Interviewer: How does the starting design, a 79-residue minibinder, sit on its target, an SRPBCC family protein?

Target: MIDPHCHSSSIMVERPAAVAFELMSDGLKQGQWAWGSLNRTELEPGLFCGTSTFTGKQTFVRLNVDRPRFQVDYEVGPAKDAMQFRNMSRVIPGELLRMGPDKCVVTLLTWRLETQTDAEWIQFGTIHEAEMFLIKGILERA

Starting binder: ESAFRRELEELERKFEEAMRTGDPEAAKALRRAILSLLYRIARSSDDDDDEDEDVLRRLLRLYRRFIKFKAEVYERAGR

Predicted structure:
């Protein structure tokens, strides 16, 4: 049984973890794969604004980067003063998984809001699954 | 005409057929094909290829339609 409070998606990427982490930790580059917050601008260090493909409205994203762990916590909201923790990404080096140094696993997690219906929640998870394929494609460009 | 555009057009046609028949196995196969194409476009795209960007936008629209279709199937199964 899947816990209805969190959805996780993972994908193996044929690149070193540091390469993947640079994409996941770059708030402007996130606009290449994060469908809920495209075409980003940086408002202040670590705080970005983009446009949701789903609502057409502004979405604010703050990145909290933990470089030693290849982890990023993402706060998201409709305004600078209305943001909350929603997503986390973690990159695990291939060395730690016996896959070798030229591979890694990228995981994206999202947490369900109390206000989301079951249909909205399923849609959210389905979107994140597709985003993993975009992330992999971008990272594996020649 | 690019190979990606031809693939996209075939997926669009197959999606319309899947919607008409309501076949869940066809829907699953379409999902896998959409995701595979997303990956291949993203991997091969460069910043100045307007054709690949157009195909990616259309593919995103197709996937959004698939999400709505999946949600409707979920509702029907729940009666």
């Amino acid at each position: 049984m899947i816990d209805p409070h969190c959805h996780s998606s993972s994908i193996m990427v044929e690149r070193p973890a540091a390469v993947a982490f640079e994409l996941m930790s770059d708030g402007l580059k996130q606009g290449q794969w994060a469908w809920g917050s495209l075409n980003r601008t940086e408002l202040e260090p670590g705080l970005f604004c983009g446009t949701s493909t789903f609502t057409g409205k502004q979405t604010f994203v703050r990145l909290n980067v933990d470089r030693p762990r290849f982890q990023v916590d993402y706060e998201v909201g409709p305004a600078k003063d209305a943001m909350q923790f929603r997503n986390m990404s973690r990159v695990i080096p291939g060395e730690l998984l016996r896959m070798g140094p030229d591979k890694c696993v990228v995981t994206l997690l999202t947490w369900r809001l109390e206000t989301q219906t079951d249909a909205e929640w399923i849609q959210f998870g389905t979107i994140h699954e597709a985003e993993m394929f975009l992330i992999k494609g971008i990272l594996e460009r020649a | 005409e690019s190979a990606f555009r031809r693939e996209l057009e075939e997926l669009e046609r197959k999606f319309e057929e899947a919607m008409r028949t309501g076949d869940p196995e066809a829907a699953k196969a379409l999902r896998r094909a959409i995701l595979s194409l997303l990956y291949r476009i993203a991997r091969s795209s460069d910043d100045d290829d307007d054709e690949d960007e157009d195909v990616l936008r259309r593919l995103l629209r197709l996937y959004r339609r698939f999400i709505k279709f999946k949600a409707e199937v979920y509702e029907r199964a729940g009666r």

Designer: Two binder helices lie against a target helix. From helix 2, Leu35, Leu38, Tyr39 and Ala42 cover the target's Ala130, Phe133, Leu134 and Gly137, while Arg31 pairs with its Glu129. Helix 3 meets the target's Trp35, Thr53 and the stretch from Ile122 to Ala130.

All structures and mutation effects here are computed, not measured. Each design is compared with the parent, the best so far, and its mutations carry forward only if it does better.

Interviewer: What's the effect of Leu35Val on binding?

Designer: Neutral, by prediction. The smaller valine still reaches target Ala130 and Phe133, so leucine's extra carbon seems dispensable.

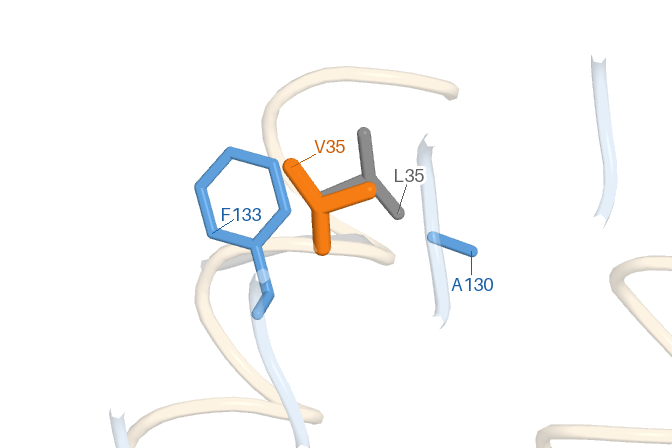
Leu35Val beside target Ala130 and Phe133, with the old side chain gray, the new one orange and target residues blue. Dashes in these pictures mark polar contacts in a single prediction; a bond that most other predictions lack is treated as absent in the text.

Interviewer: How do you rate Arg31Lys/Lys70Asn for affinity?

Designer: Most likely null, as modelled. Lysine keeps the salt bridge to target Glu129. Asparagine gives up contact with target Ile122 and a hydrogen bond to Thr126, though the two mutations could mask each other's effects.

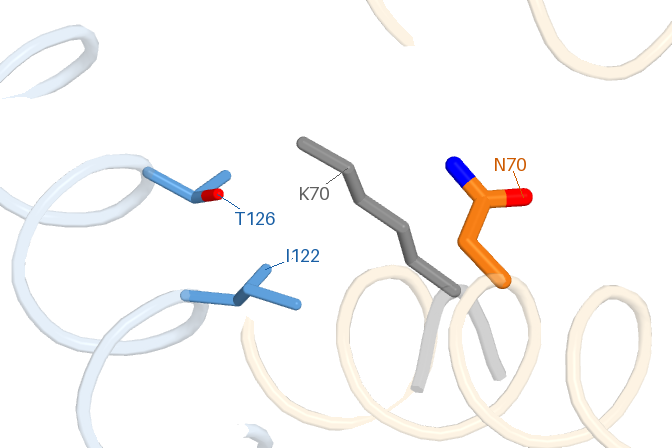
Lys70Asn with target Ile122 and Thr126.

Interviewer: Gain, loss or no change from Lys70Arg?

Designer: No change is predicted. Arginine keeps the bond to target Thr126 and trades packing against Ile122 for a salt bridge with Glu129, apparently an even exchange.

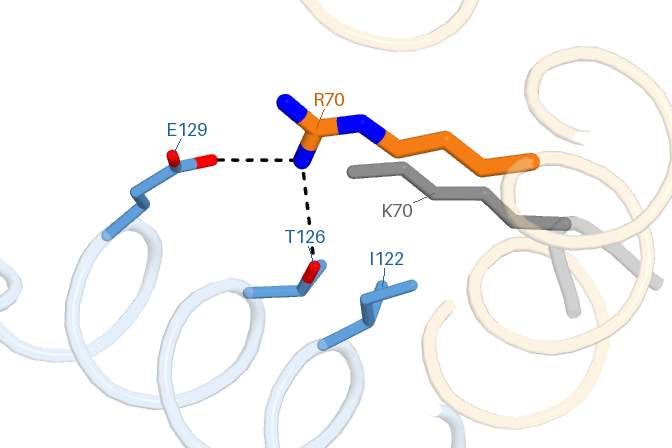
Lys70Arg with target Ile122, Thr126 and Glu129.

Interviewer: Would Arg43Gly make the binder better?

Designer: Probably not; it is predicted to be worse. Arginine in helix 2 rests against target Gly137 and Glu140, whereas glycine only grazes that region, and binder Tyr74 loses target Ile122. Glycine may cost both packing and helix stability.

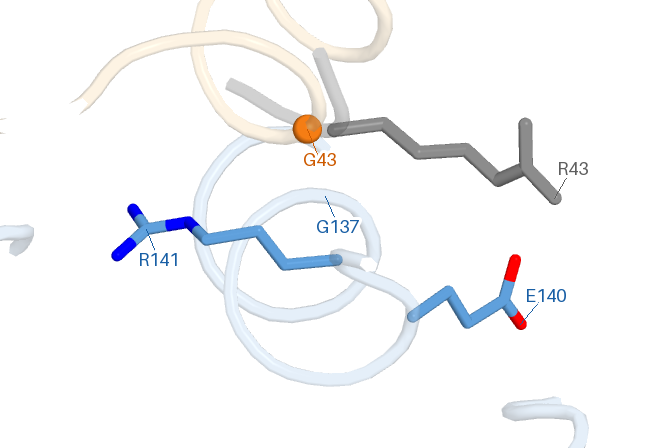
Arg43Gly with target Gly137, Glu140 and Arg141.

Interviewer: Is Lys70Met better, worse or equivalent?

Designer: Equivalent, as computed. Methionine holds neither target Ile122 nor Thr126, and binder Tyr74 also leaves Ile122. The lysine's contacts appear to contribute little.

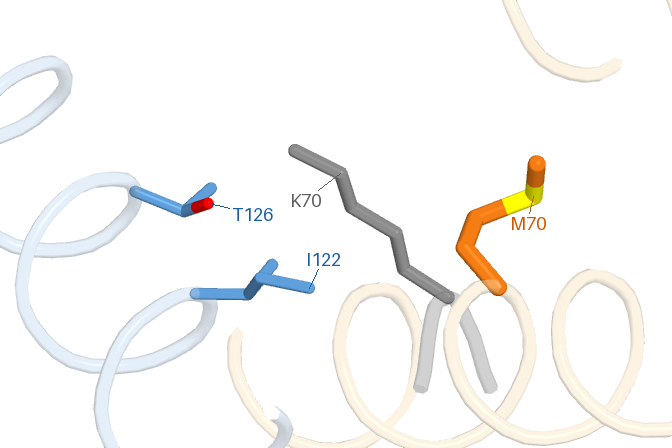
Lys70Met with target Ile122 and Thr126.

Interviewer: What does Tyr39Thr/Leu60Ile do to binding?

Designer: The predicted effect is negative. Tyrosine spans target Phe133, Lys136 and Gly137 and hydrogen-bonds to Glu140. Threonine keeps Lys136 and bonds to the Phe133 backbone, but lacks the ring's reach. In helix 3, isoleucine keeps target Trp35 and drops Thr53. Binder Leu38 and Ala42 also lose target Leu134, and a new salt bridge from binder Arg43 to Glu140 evidently fails to compensate.

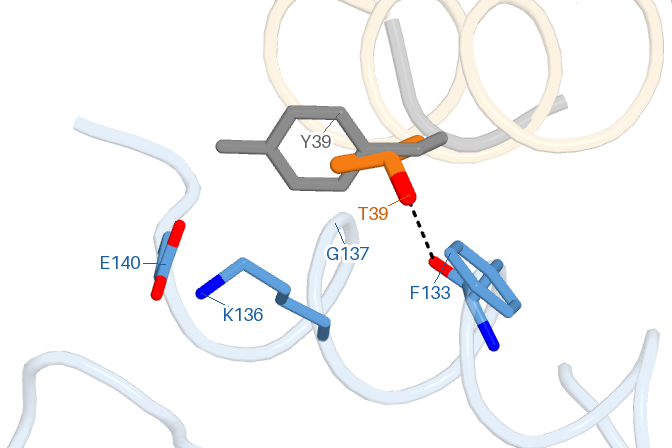
Tyr39Thr with target Phe133, Lys136, Gly137 and Glu140.

Interviewer: Positive, negative or null for Leu38Pro/Asp47Ser?

Designer: Strongly negative, by prediction. Leu38 nestles among target Trp35, Ala130 and Leu134. Proline loses Ala130, and binder Lys70 loses its bond to target Thr126. Loop position 47 only brushes target Arg141 either way. Proline, which lacks the backbone hydrogen a helix needs, is the likelier culprit, but the pair doesn't isolate it.

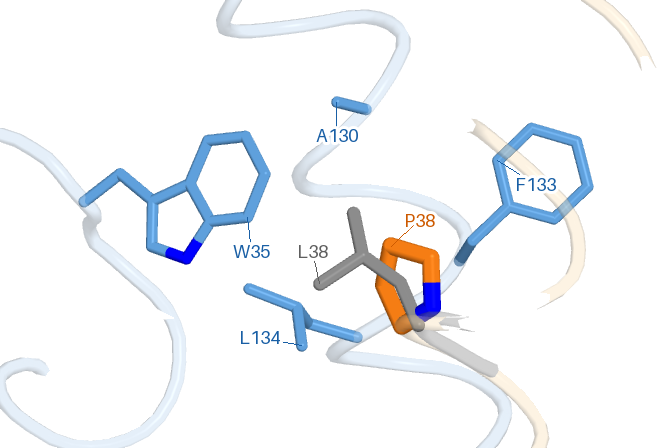
Leu38Pro with target Trp35, Ala130, Phe133 and Leu134.

Interviewer: Any gain or loss from Leu60Ile alone?

Designer: No change is expected. Isoleucine again keeps target Trp35 without Thr53, while binder Lys70 loses its hydrogen bond and Tyr74 its packing. That tolerance suggests the loss with Tyr39Thr/Leu60Ile comes from removing the tyrosine, or from the combination.

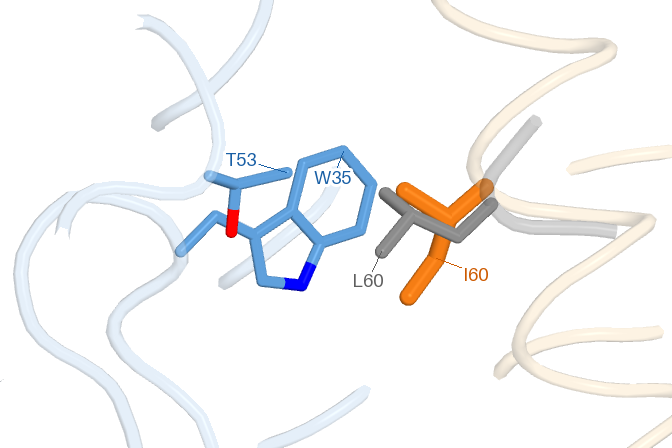
Leu60Ile with target Trp35 and Thr53.

Interviewer: Would Ser45Asp improve things?

Designer: Probably not; the prediction looks unchanged. This loop serine skims target Arg141. Aspartate offers a complementary charge but forms no lasting contact, and binder Lys70 again lets go of target Thr126.

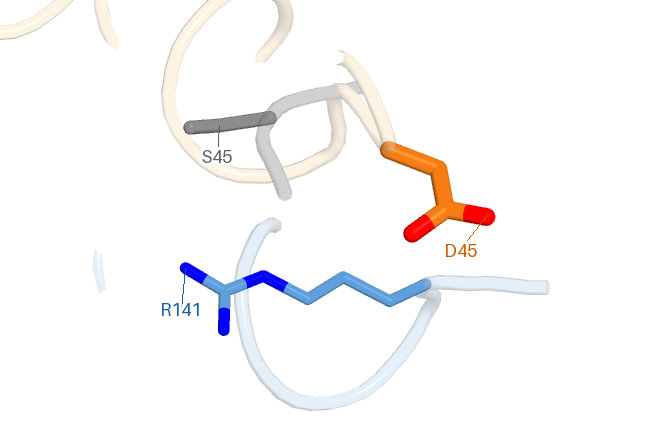
Ser45Asp with target Arg141.

Interviewer: How does Tyr63Trp compare with the parent?

Designer: It is modelled as equivalent. Both rings touch target Ala130 and hydrogen-bond to the Thr126 backbone. Tryptophan loses packing against target Trp35 and Thr126, and binder Lys70 and Tyr74 shed contacts, while binder Leu60 gains target Phe54. An aromatic hydrogen-bond donor may be what counts here.

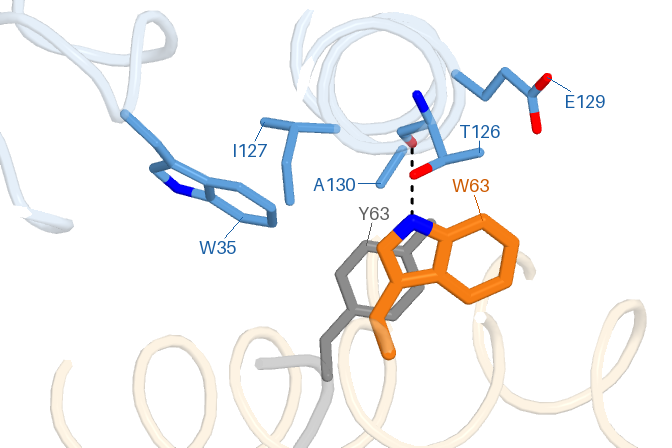
Tyr63Trp with target Trp35, Thr126 and Ala130.

Interviewer: What's the effect of Leu56Tyr/Lys70Tyr?

Designer: Positive, by prediction, so this design becomes the parent. In helix 3, Leu56 hardly reaches target Leu134, whereas tyrosine hydrogen-bonds to target Trp35. Tyr70 surrenders the lysine's contacts and merely grazes target Thr126. Binder Arg43 also gains a salt bridge to target Glu140, and binder Ala71 settles against target Ile122. The bond to Trp35 is a plausible cause, but neither mutation appears alone.

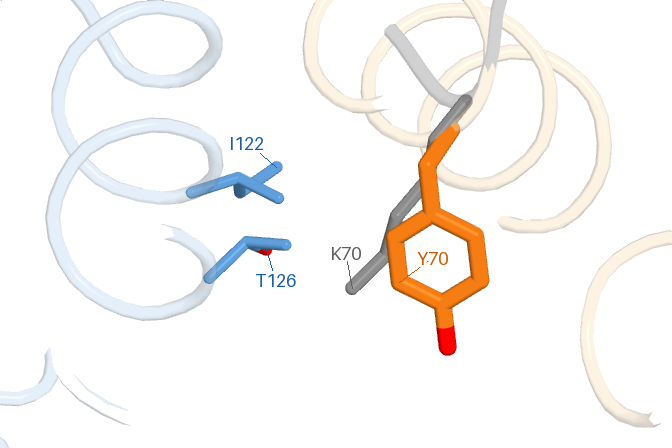
Lys70Tyr with target Ile122 and Thr126.

Interviewer: How would you rate Ala42Ser?

Designer: Null for predicted affinity. Serine fits against target Leu134 and Gly137 as alanine does, keeping the backbone hydrogen bond to Arg141. Either small side chain seems to suit this close approach.

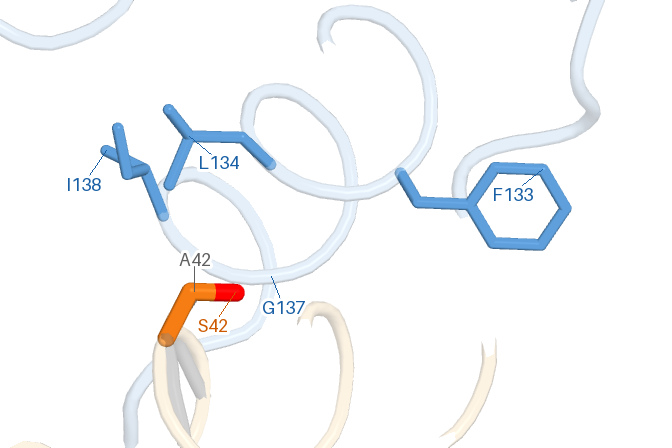
Ala42Ser with target Phe133, Leu134, Gly137 and Ile138.

Interviewer: Gain, loss or no change from Arg31Gly/Gly78Asp?

Designer: A large predicted loss. Glycine removes the salt bridge to target Glu129 and may loosen helix 2. Binder position 78 has no stable target contact before or after, so suspicion falls on position 31, without clearing the aspartate.

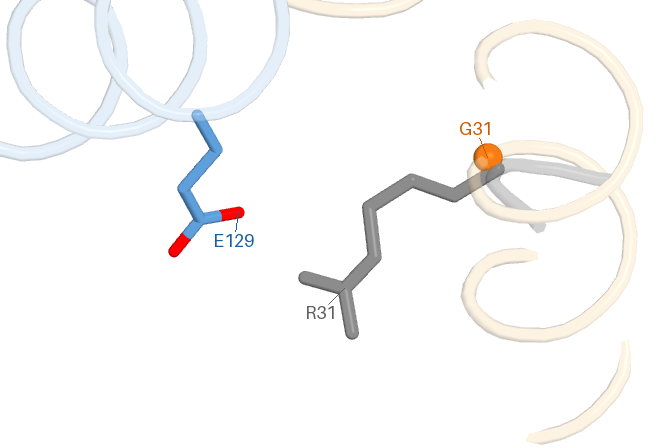
Arg31Gly with target Glu129.

Interviewer: Would Leu38Pro/Leu60Ile make a better binder?

Designer: Probably not; it is predicted to be far worse. Both leucines touch target Trp35 in the parent, but this design cannot be placed reliably, so its contacts are unknown. Since Leu60Ile alone is tolerated in the earlier parent, proline disrupting helix 2 is the likely explanation.

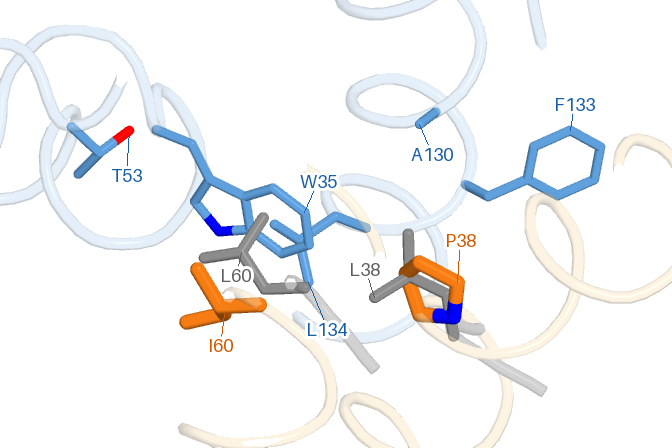
Leu38Pro/Leu60Ile with target Trp35, Thr53, Ala130, Phe133 and Leu134.

Interviewer: Is Arg43Tyr/Tyr63Asn better, worse or equivalent?

Designer: A far worse binder, as computed, again with no trustworthy placement. Tyrosine cannot reproduce arginine's salt bridge to target Glu140, and asparagine lacks the ring that lies against target Trp35, Thr126 and Ala130. Either mutation, or both, could be responsible.

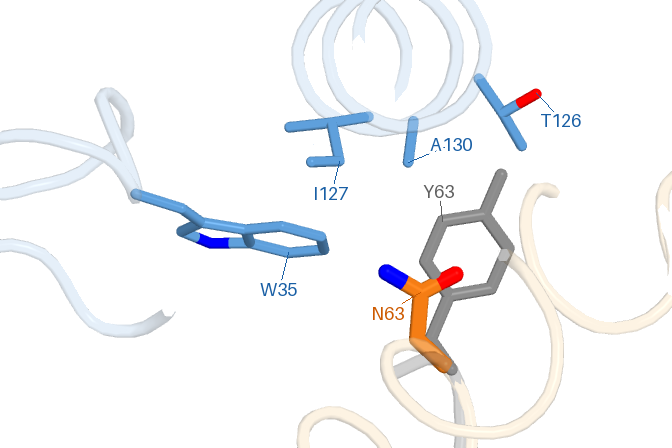
Tyr63Asn, laid onto the parent's pose, with target Trp35, Thr126, Ile127 and Ala130.

Interviewer: What effect does Ile67Leu have?

Designer: A negative one, by prediction. Isoleucine in helix 3 fits among target Phe54, Gln123, Thr126 and Ile127. Leucine loses Gln123, and binder Ala71 comes away from target Ile122. The side chains are the same size, so the position of the branch seems to matter.

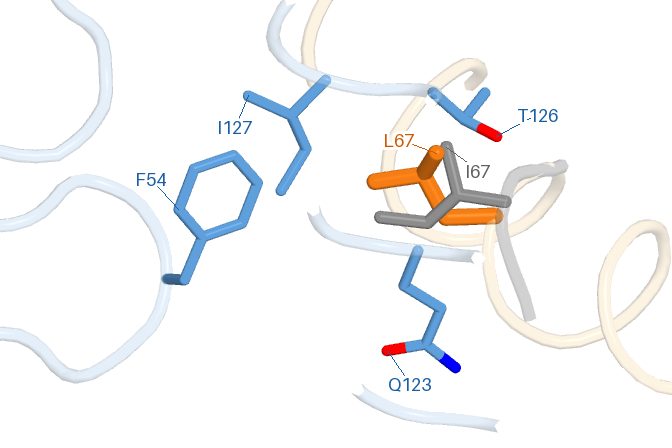
Ile67Leu with target Phe54, Gln123, Thr126 and Ile127.

Interviewer: Positive, negative or null for Arg31Lys alone?

Designer: Most likely positive, as modelled, making this the new parent. Lysine preserves the salt bridge to target Glu129, and binder Glu75 gains packing against target Ala119. The shorter side chain may let the binder seat differently, though the local contacts don't explain the gain. The neutral Arg31Lys/Lys70Asn design differs at positions 56 and 70, so the benefit may depend on context.

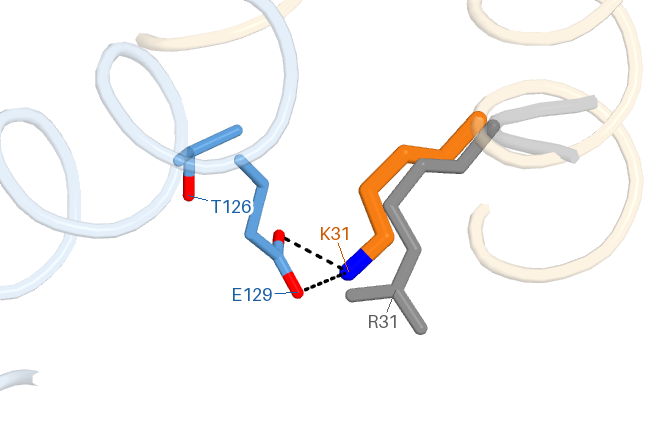
Arg31Lys with target Thr126 and Glu129.

Interviewer: Does Arg64Met bring a gain, a loss or neither?

Designer: No change is predicted. Arginine in helix 3 hydrogen-bonds to target Thr53 and leans on it and Phe54. Methionine forgoes those bonds and lies against target Trp35 and Phe54, so hydrophobic contact may be compensating.

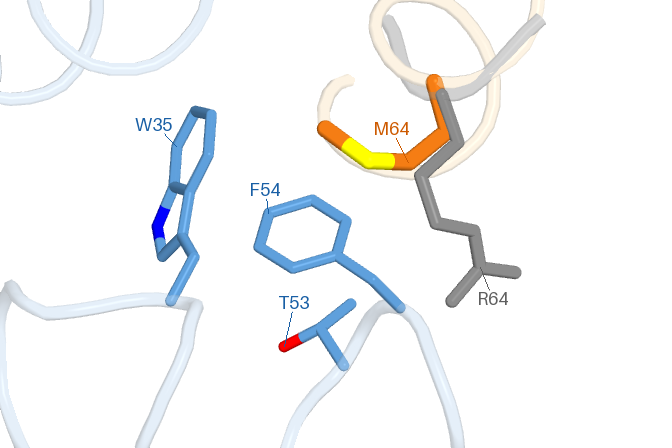
Arg64Met with target Trp35, Thr53 and Phe54.

Interviewer: Would Lys31Met/Ala71Leu improve the binder?

Designer: Probably not; the prediction is far worse. Uncharged methionine cannot form the salt bridge to target Glu129. Leucine keeps target Ile122 but loses Ala119, as does binder Glu75, and the bridge from binder Arg43 to target Glu140 breaks. Lost charge and crowding along helix 3 could both contribute.

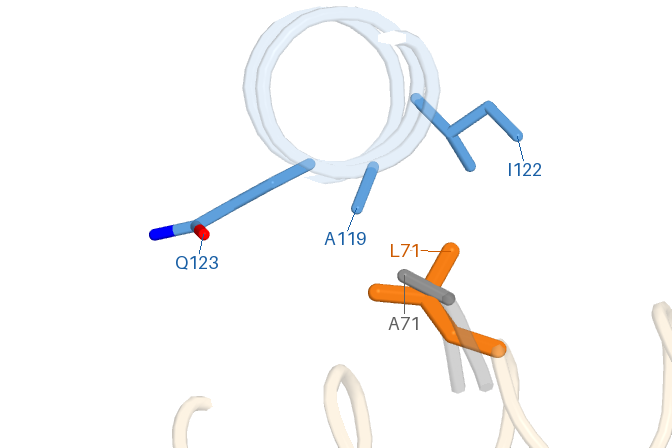
Ala71Leu with target Ala119, Ile122 and Gln123.

Interviewer: Which design is best overall?

Designer: Leu56Tyr/Lys70Tyr with Arg31Lys added. It is predicted to bind better than the start, with a confidently modelled interface.

Final binder: ESAFRRELEELERKFEEAMRTGDPEAAKALKRAILSLLYRIARSSDDDDDEDEDVYRRLLRLYRRFIKFYAEVYERAGR

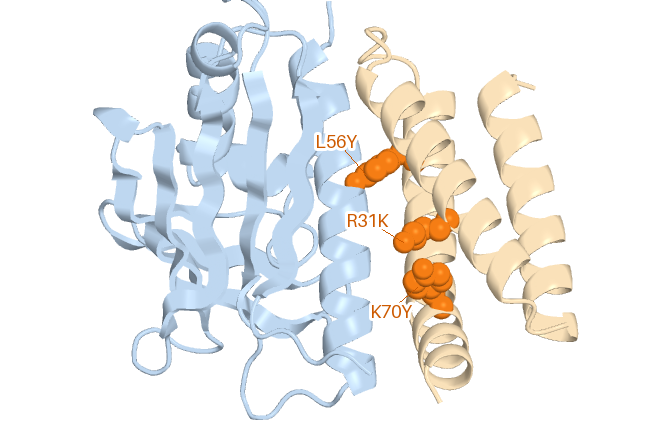
The final complex, with the target pale blue, the binder pale orange and side chains that differ from the start as orange spheres.

Interviewer: What does this target want from a binder?

Designer: On binder helix 2, the predictions favor a hydrophobic centre flanked by positive charges: lysine at 31 and arginine at 43 for the target's Glu129 and Glu140. Between them go leucine or valine at 35, leucine at 38, tyrosine at 39 and a small residue at 42.

On helix 3, they favor an aromatic hydrogen-bond donor at 63, isoleucine at 67 and the tyrosine pair at 56 and 70, with Tyr56 reaching target Trp35. Binder positions 60, 64 and 70 tolerate some variety.

They argue against glycine at 43 and leucine at 67. Less certainly, because the evidence comes from paired mutations, they disfavor proline at 38, losing the charge at 31, removing the rings at 39 or 63, and adding bulk at 71.